User: The target is large ribosomal subunit protein uL29 from Planctomycetota.

Target sequence: MTSLTELHEMSDEQLDATAKEAAETLFRLRFQSQSERLNTPSEIRKNRRLIARVKTIQTQRERAAQNA

Starting nanobody sequence: EVQLVESGGGVVQPGGSLRLSCAASGFTFSKYLMYWYRQAAGIERELIASILPKGLAFYVDSVKGRFTISRDNSENTMYLQMNSLRAEDTGLYYCARDEYDDDDFDRRLGPSSLYWGQGTLVTVSS

The predicted pose of the binder on its target:
Amino acid sequence: MTSLTELHEMSDEQLDATAKEAAETLFRLRFQSQSERLNTPSEIRKNRRLIARVKTIQTQRERAAQNA
Amino acid sequence: EVQLVESGGGVVQPGGSLRLSCAASGFTFSKYLMYWYRQAAGIERELIASILPKGLAFYVDSVKGRFTISRDNSENTMYLQMNSLRAEDTGLYYCARDEYDDDDFDRRLGPSSLYWGQGTLVTVSS
């Protein structure tokens, strides 16, 4: 999974793309879990965590821009 | 306090249309990934669609082409436009917000944890 250091080095556009990819993966995993094709709670957790970390960095950058 | 309130449910004939609304309050709605789920009697809740903050949407195959998820971030509201309704679409429809978790929260919440509304009933019958 993408490290926190790698996330902080990403552009705003790269962060958006990372969140979109994680959300698509999360949608597939939630669907597969309910259809019983794939039960991977650790993968669901990883993608939720990735989205949360991206949102944290985006919020930090928004606040820094407001205070600048 | 976080609140999700669904509305717009009702009784329609097969082939009809309904538009559901989910009014959100108590959080920054525009920053969250949102979902629609439904639950028919005797069945577990079923994922239908999701929508990202900027409007990109995902659908399960059973509703593609018939349902459209959308959001109005200025009104803190998510929508589900349902067309060409079938008897199989009958059920309780829930909006849900993803819970942003770190490692500590994941121990207390299941990997599928979502914040749920109370639901709005859709009945498709002739």

Model: Every structure and outcome here is predicted, and none rests on a binding measurement.

User: What does Asp101Leu, in the binder's CDR3, do in the first trial?

Model: It is predicted to be neutral, so the starting sequence remains the working design. The aspartate only grazes target Arg49 and Ala52, and leucine likewise grazes target Arg48 and Ala52. Binder Pro111 loses a backbone hydrogen bond to target Arg48 at no evident cost.

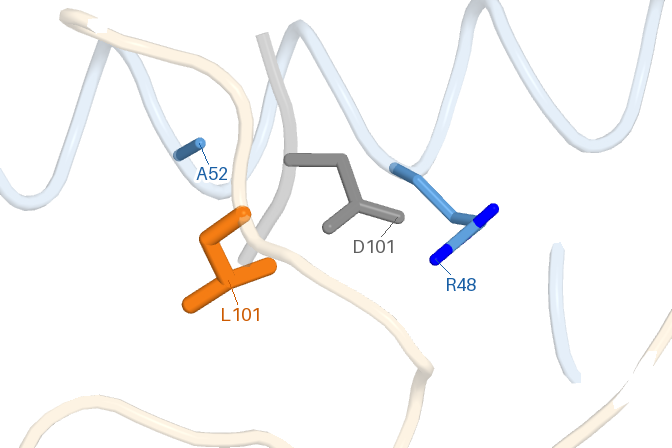
Asp101Leu beside target Arg48 and Ala52, with the old side chain gray, the new one orange and target residues blue. In every panel, a dashed line is a polar contact in that particular model; the text goes by what most predictions agree on, which may be fewer bonds.

User: What about Leu114Glu, further along CDR3?

Model: That is predicted to be harmful, and leucine stays. Leu114 rests against target Arg30. Glutamate might seem a natural partner for arginine, but the variant cannot be placed reliably on the target. Nonpolar contact with the arginine's long side chain may matter more here than charge.

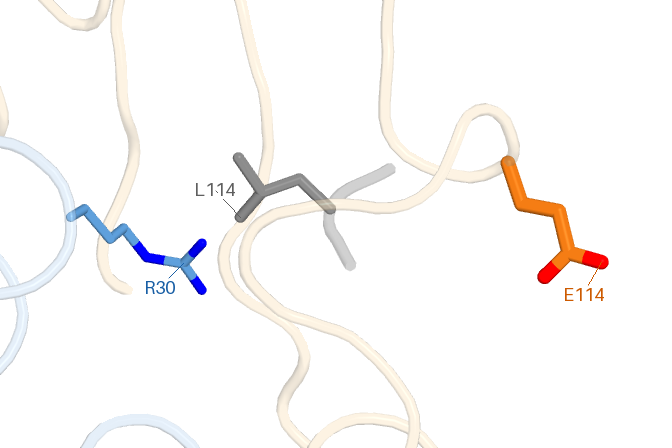
Leu114Glu near target Arg30, with the variant laid onto the earlier design's pose.

User: And Tyr100Phe, in the same loop?

Model: It is computed to be favorable and enters the working design. Tyrosine lies against target Ile51, Ala52 and Lys55, whereas phenylalanine, lacking the hydroxyl, keeps only the alanine contact. The contacts do not explain the gain.

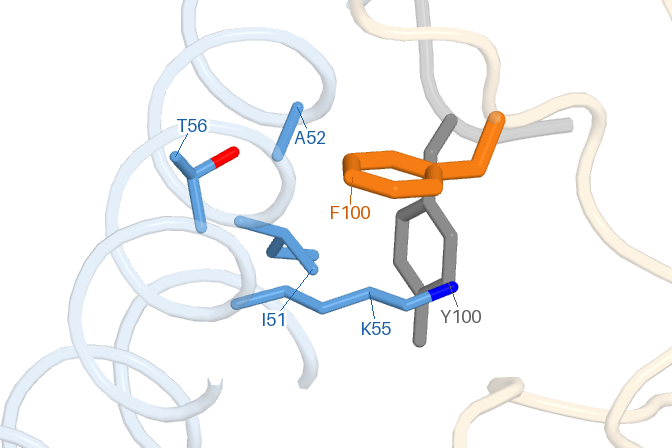
Tyr100Phe with target Ile51, Ala52, Lys55 and Thr56.

User: How does Leu56Trp fare in CDR2?

Model: This edit is predicted to be beneficial and is kept. Leucine meets target Lys20, while the larger indole also reaches Asp16, a turn away on that target helix. The broader coverage probably helps. Elsewhere, binder Lys31 gains a backbone hydrogen bond with target Lys55, and binder Ser112 loses one with target Arg30.

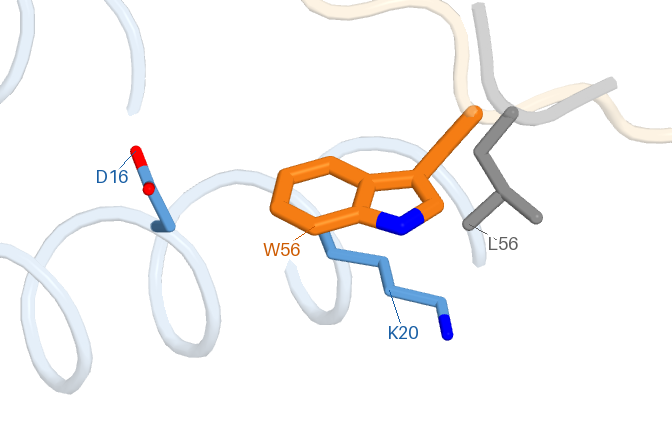
Leu56Trp with target Asp16 and Lys20.

User: What happens with Tyr35Arg/Asp106Phe, in CDR1 and CDR3?

Model: The pair is predicted to be strongly deleterious and is dropped. Tyr35 both leans on and hydrogen-bonds to target Arg30, while Asp106 only brushes target Arg45. The variant has no dependable modelled placement. Repulsion between the new arginine and target Arg30 is plausible, but the trial does not separate the edits.

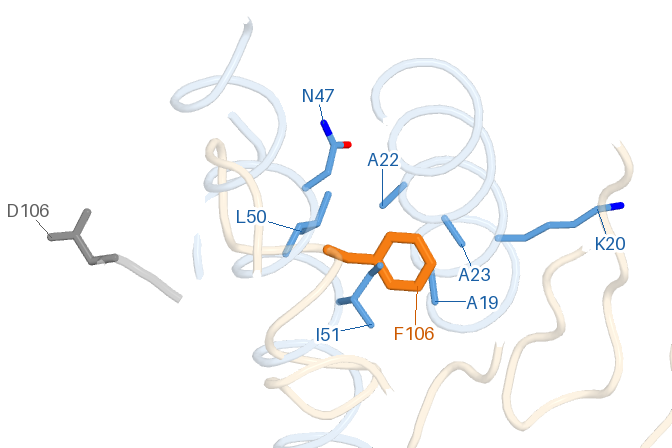
Asp106Phe, with the variant laid onto the earlier design's pose, and target residues including Ala19, Lys20, Ala23 and Ile51.

User: And Tyr35Phe alone?

Model: It is computed to be unfavorable, so tyrosine stays. The ring still lies against target Arg30, but the hydrogen bond goes with the hydroxyl. Binder framework residue Leu47 also loses contact with target Arg30 and Phe31, suggesting that the bond helps seat this whole patch.

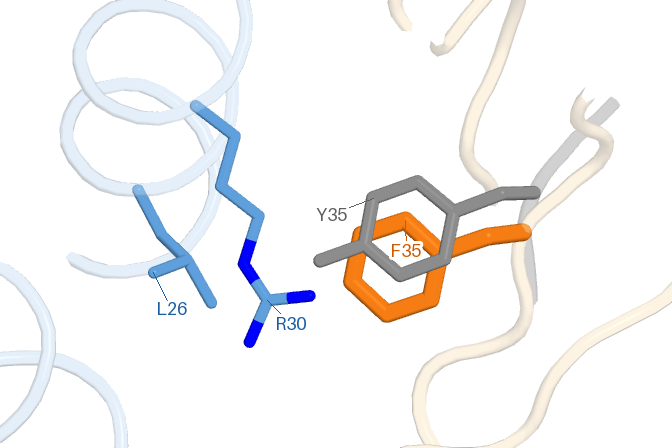
Tyr35Phe with target Leu26 and Arg30.

User: What does Asp101Glu do?

Model: It is predicted to be harmless, but is not adopted. Neither acid holds a lasting contact with the target, and binder Lys31 loses hydrogen bonds to target Lys55 and Thr59 without apparent penalty. Together with the leucine trial, this suggests that side chain 101 matters little.

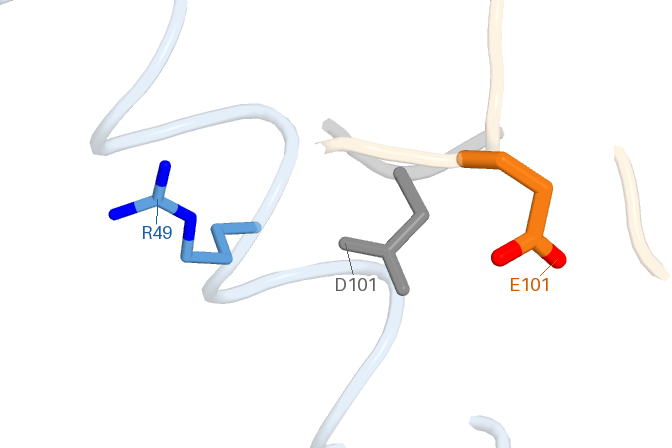
Asp101Glu near target Arg49.

User: What about Leu52Gln/Phe58Ala, both in CDR2?

Model: Together they are predicted to be helpful, and both are carried forward. Leu52 sits against target Ala19 and Ala23, whereas glutamine only skims target Ala23, Leu26 and Ile51. Alanine at 58 keeps the phenylalanine's contacts with target Glu24 and Phe27 but gives up target Ala23.

The binder shifts: its Trp56 gains a hydrogen bond to target Asp16 and packing against target Ala19 and Ile51, while its Lys31 loses polar contacts, including a salt bridge to target Glu62. Reduced bulk may let the tryptophan settle between the helices, though neither edit can be credited alone.

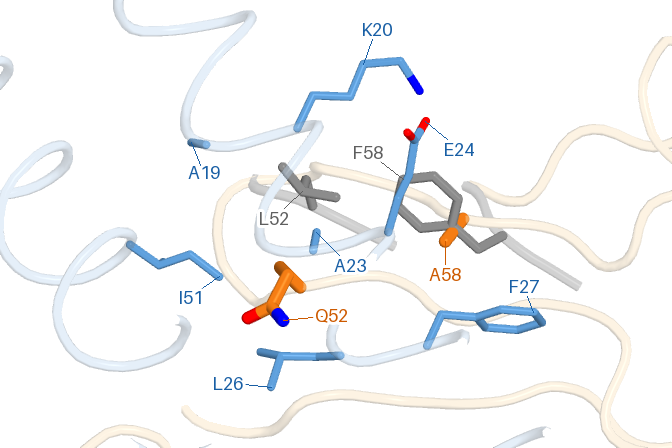
Leu52Gln/Phe58Ala with target residues including Ala19, Ala23, Glu24, Phe27 and Ile51.

User: What does Phe100Tyr do in this setting?

Model: Here it is predicted to be neutral, and phenylalanine remains. Phe100 now has no persistent target contact. Tyrosine meets target Arg48, and binder Leu109 picks up target Arg45, but the added contacts bring no clear advantage.

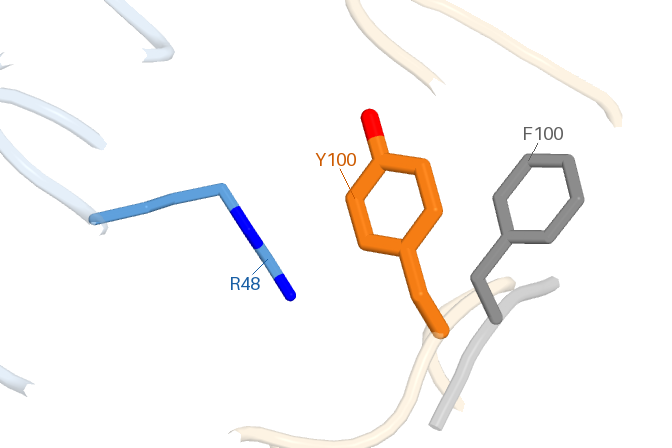
Phe100Tyr beside target Arg48.

User: And Tyr59Ile, in CDR2?

Model: This is also predicted to be neutral, leaving the working design unchanged. Either side chain only brushes target Phe27, as expected of a peripheral position. Binder Ser112 gains a hydrogen bond to target Arg30 to no evident effect.

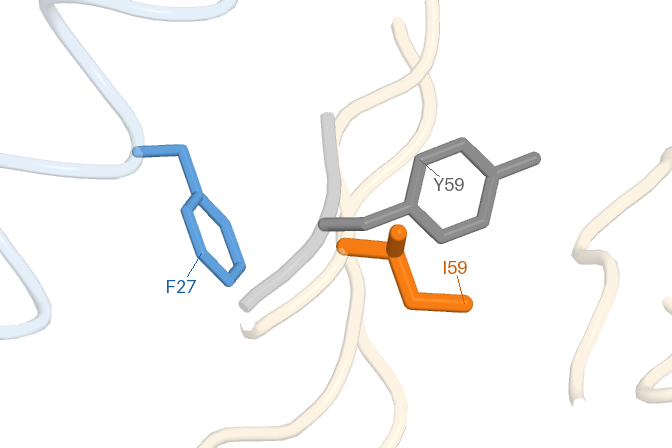
Tyr59Ile beside target Phe27.

User: How does Gln52Leu/Phe105Tyr fare, spanning CDR2 and CDR3?

Model: It is computed to be highly unfavorable and is discarded. Leucine presses against target Ala23 and Ile51, which glutamine only skims. Tyrosine at 105 reaches target Arg48, where phenylalanine has no stable contact. The closer packing does not account for the loss, and either edit could be responsible.

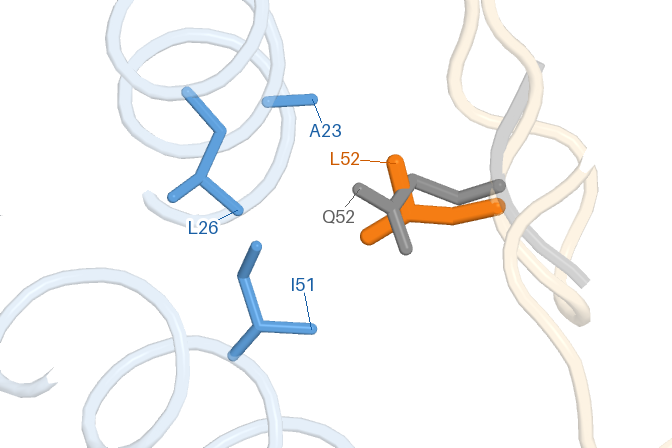
Gln52Leu with target Ala23, Leu26 and Ile51.

User: What about Trp56Ser?

Model: It is predicted to be very harmful, so tryptophan stays. The indole hydrogen-bonds to target Asp16 and spans two helical stretches of the target, Ala19 and Lys20 on one side and Ile51, Val54, Lys55 and Gln58 on the other. Serine merely grazes target Lys20. The binder shifts, and its Asp102 loses a salt bridge to target Lys55, consistent with the ring acting as an anchor.

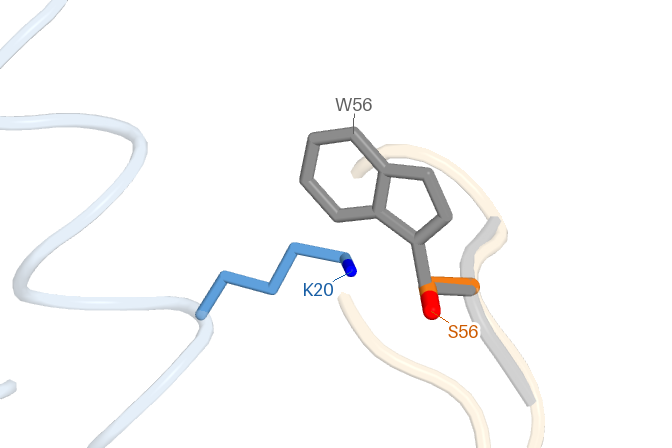
Trp56Ser near target Lys20, with the old binder laid onto the new pose.

User: And Trp56Leu?

Model: That too is predicted to be strongly deleterious and is not kept. Leucine touches target Ala19 and Ala23, but it cannot donate the hydrogen bond and misses the stretch from target Ile51 to Gln58. Binder Asp102 again loses its salt bridge. Hydrophobicity alone seems insufficient.

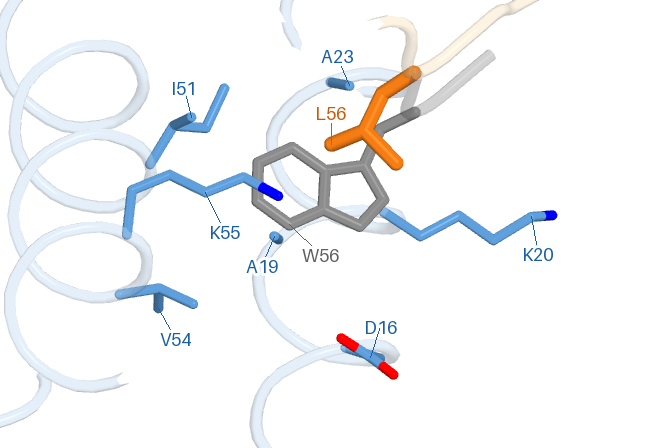
Trp56Leu with target residues including Asp16, Ala19, Ala23, Ile51 and Lys55.

User: What does Lys54Gly do, nearby in CDR2?

Model: It is predicted to be harmless, though the working design keeps lysine. Glycine gives up the contact with target Lys55, while binder Phe105 gains contacts with target Arg48 and Arg49. Either the lysine contributes little or these changes offset each other.

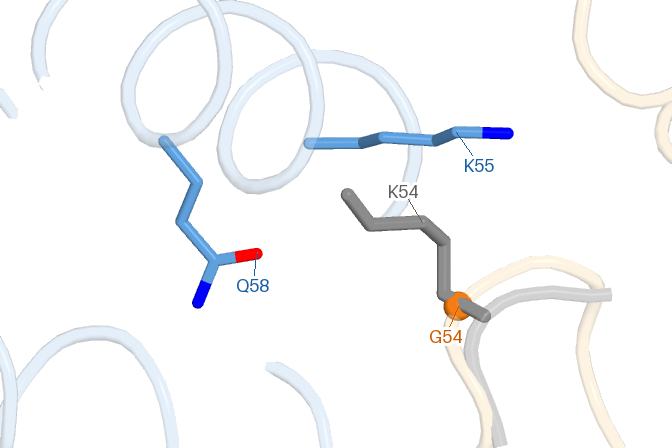
Lys54Gly with target Lys55 and Gln58.

User: What about Tyr35Gln/Asp104Gly?

Model: The combination is computed to be very unfavorable and is set aside. It removes the tyrosine that holds target Arg30, along with a CDR3 aspartate that only skims target Arg48, and the variant's placement is uncertain. The earlier Tyr35Phe result makes position 35 the likelier cause, although glycine could also loosen the loop.

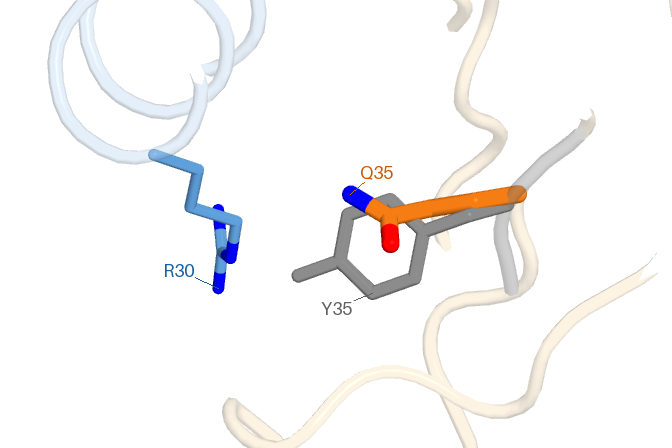
Tyr35Gln beside target Arg30.

User: How does Arg107Gln fare in CDR3?

Model: It is predicted to be beneficial and joins the working design. Arginine has no lasting target contact, whereas glutamine lies against target Ile44. Binder Phe100 gains a backbone hydrogen bond to target Arg48, and binder Phe105 settles against target Arg45 and Arg48. Removing a positive charge may ease the loop's approach to this arginine-rich helix.

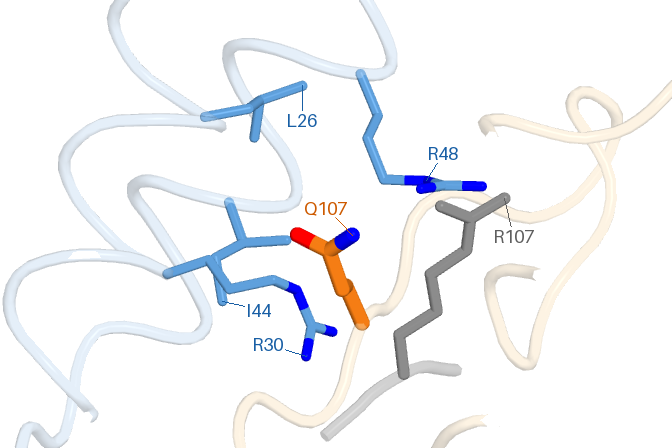
Arg107Gln with target Leu26, Arg30, Ile44 and Arg48.

User: And Ala58Leu?

Model: It is predicted to be severely harmful, so alanine stays. Both residues contact target Glu24 and Phe27, but with leucine the binder shifts, and its Trp56 loses the hydrogen bond to target Asp16 and the contact with target Ala19. New hydrogen bonds from binder Lys31 and Gln52 do not compensate. Bulk at 58 seems to displace the tryptophan, which fits the earlier gain when phenylalanine is removed.

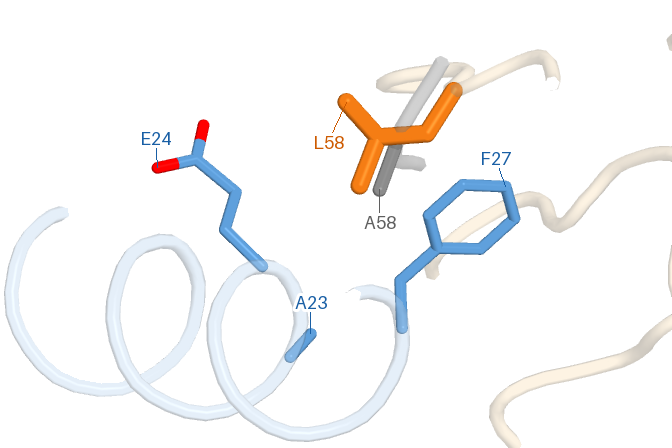
Ala58Leu with target Ala23, Glu24 and Phe27.

User: What does Trp56Leu do with binder Gln107 in place?

Model: It is again computed to be strongly unfavorable, and tryptophan is retained. Leucine trades the indole's hydrogen bond and broad reach for target Ala19 and Ala23 alone. Binder Phe100 and Phe105 also lose their hold on target Arg48, so the effect appears to extend into CDR3.

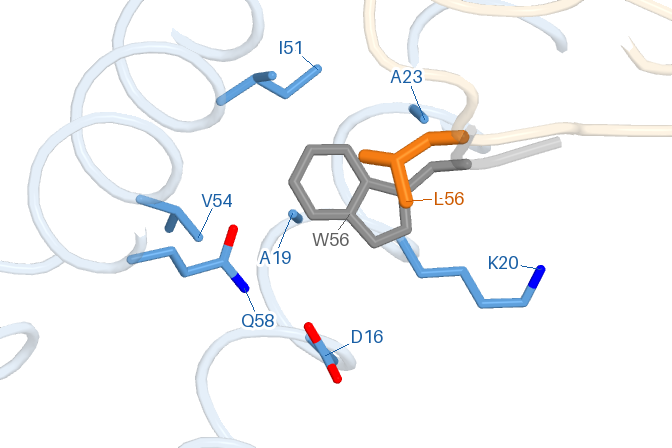
Trp56Leu with target residues including Asp16, Ala19, Ala23, Val54 and Gln58.

User: And Phe100Tyr on this working design?

Model: This time it is predicted to be deleterious, and phenylalanine stays. Phe100 makes a backbone hydrogen bond to target Arg48, while tyrosine only grazes that arginine, which bonds to binder Gln107 instead. Since the same edit is neutral earlier, the hydroxyl's cost probably depends on how the loop sits.

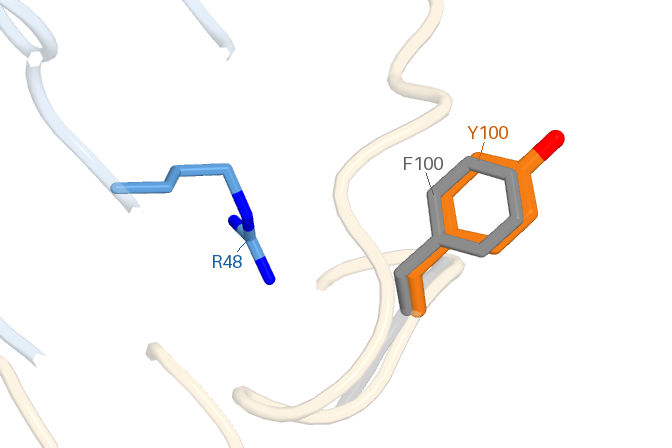
Phe100Tyr near target Arg48.

User: Which design is best overall?

Model: The one carrying Leu52Gln/Leu56Trp/Phe58Ala/Tyr100Phe/Arg107Gln is predicted to be far better than the start, and its interface is modelled with confidence.

Final sequence: EVQLVESGGGVVQPGGSLRLSCAASGFTFSKYLMYWYRQAAGIERELIASIQPKGWAAYVDSVKGRFTISRDNSENTMYLQMNSLRAEDTGLYYCARDEFDDDDFDQRLGPSSLYWGQGTLVTVSS

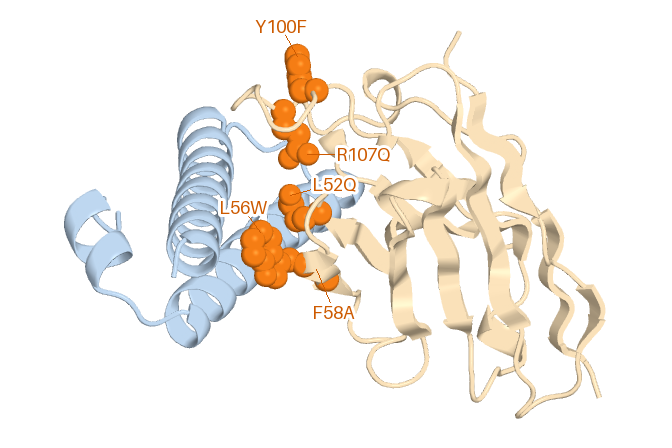
The final complex, with the target pale blue, the binder pale orange and side chains that differ from the start as orange spheres.

User: What does this target want from a binder?

Model: The predictions favor tryptophan at binder position 56, bridging the helices and hydrogen-bonding to target Asp16, with a small alanine at 58. Glutamine at 52 is favored too, though only on the evidence of paired edits.

Around target Arg30, they favor binder Tyr35, with its hydroxyl, and nonpolar Leu114. In the model, binder Asp98 forms salt bridges to target Arg30 and Arg48, binder Leu47 and Val60 cover target Phe27 and Phe31, and binder Leu109 nestles among target Leu29, Leu38 and Ile44, although no trial varies these positions.

Facing target Arg45, Arg48 and Arg49, the predictions favor an acidic CDR3 with uncharged glutamine at 107 and phenylalanine at 100. Binder positions 54, 59 and 101 tolerate the substitutions tried. The changes to avoid are shrinking residue 56, enlarging 58, replacing Tyr35 and putting glutamate at 114.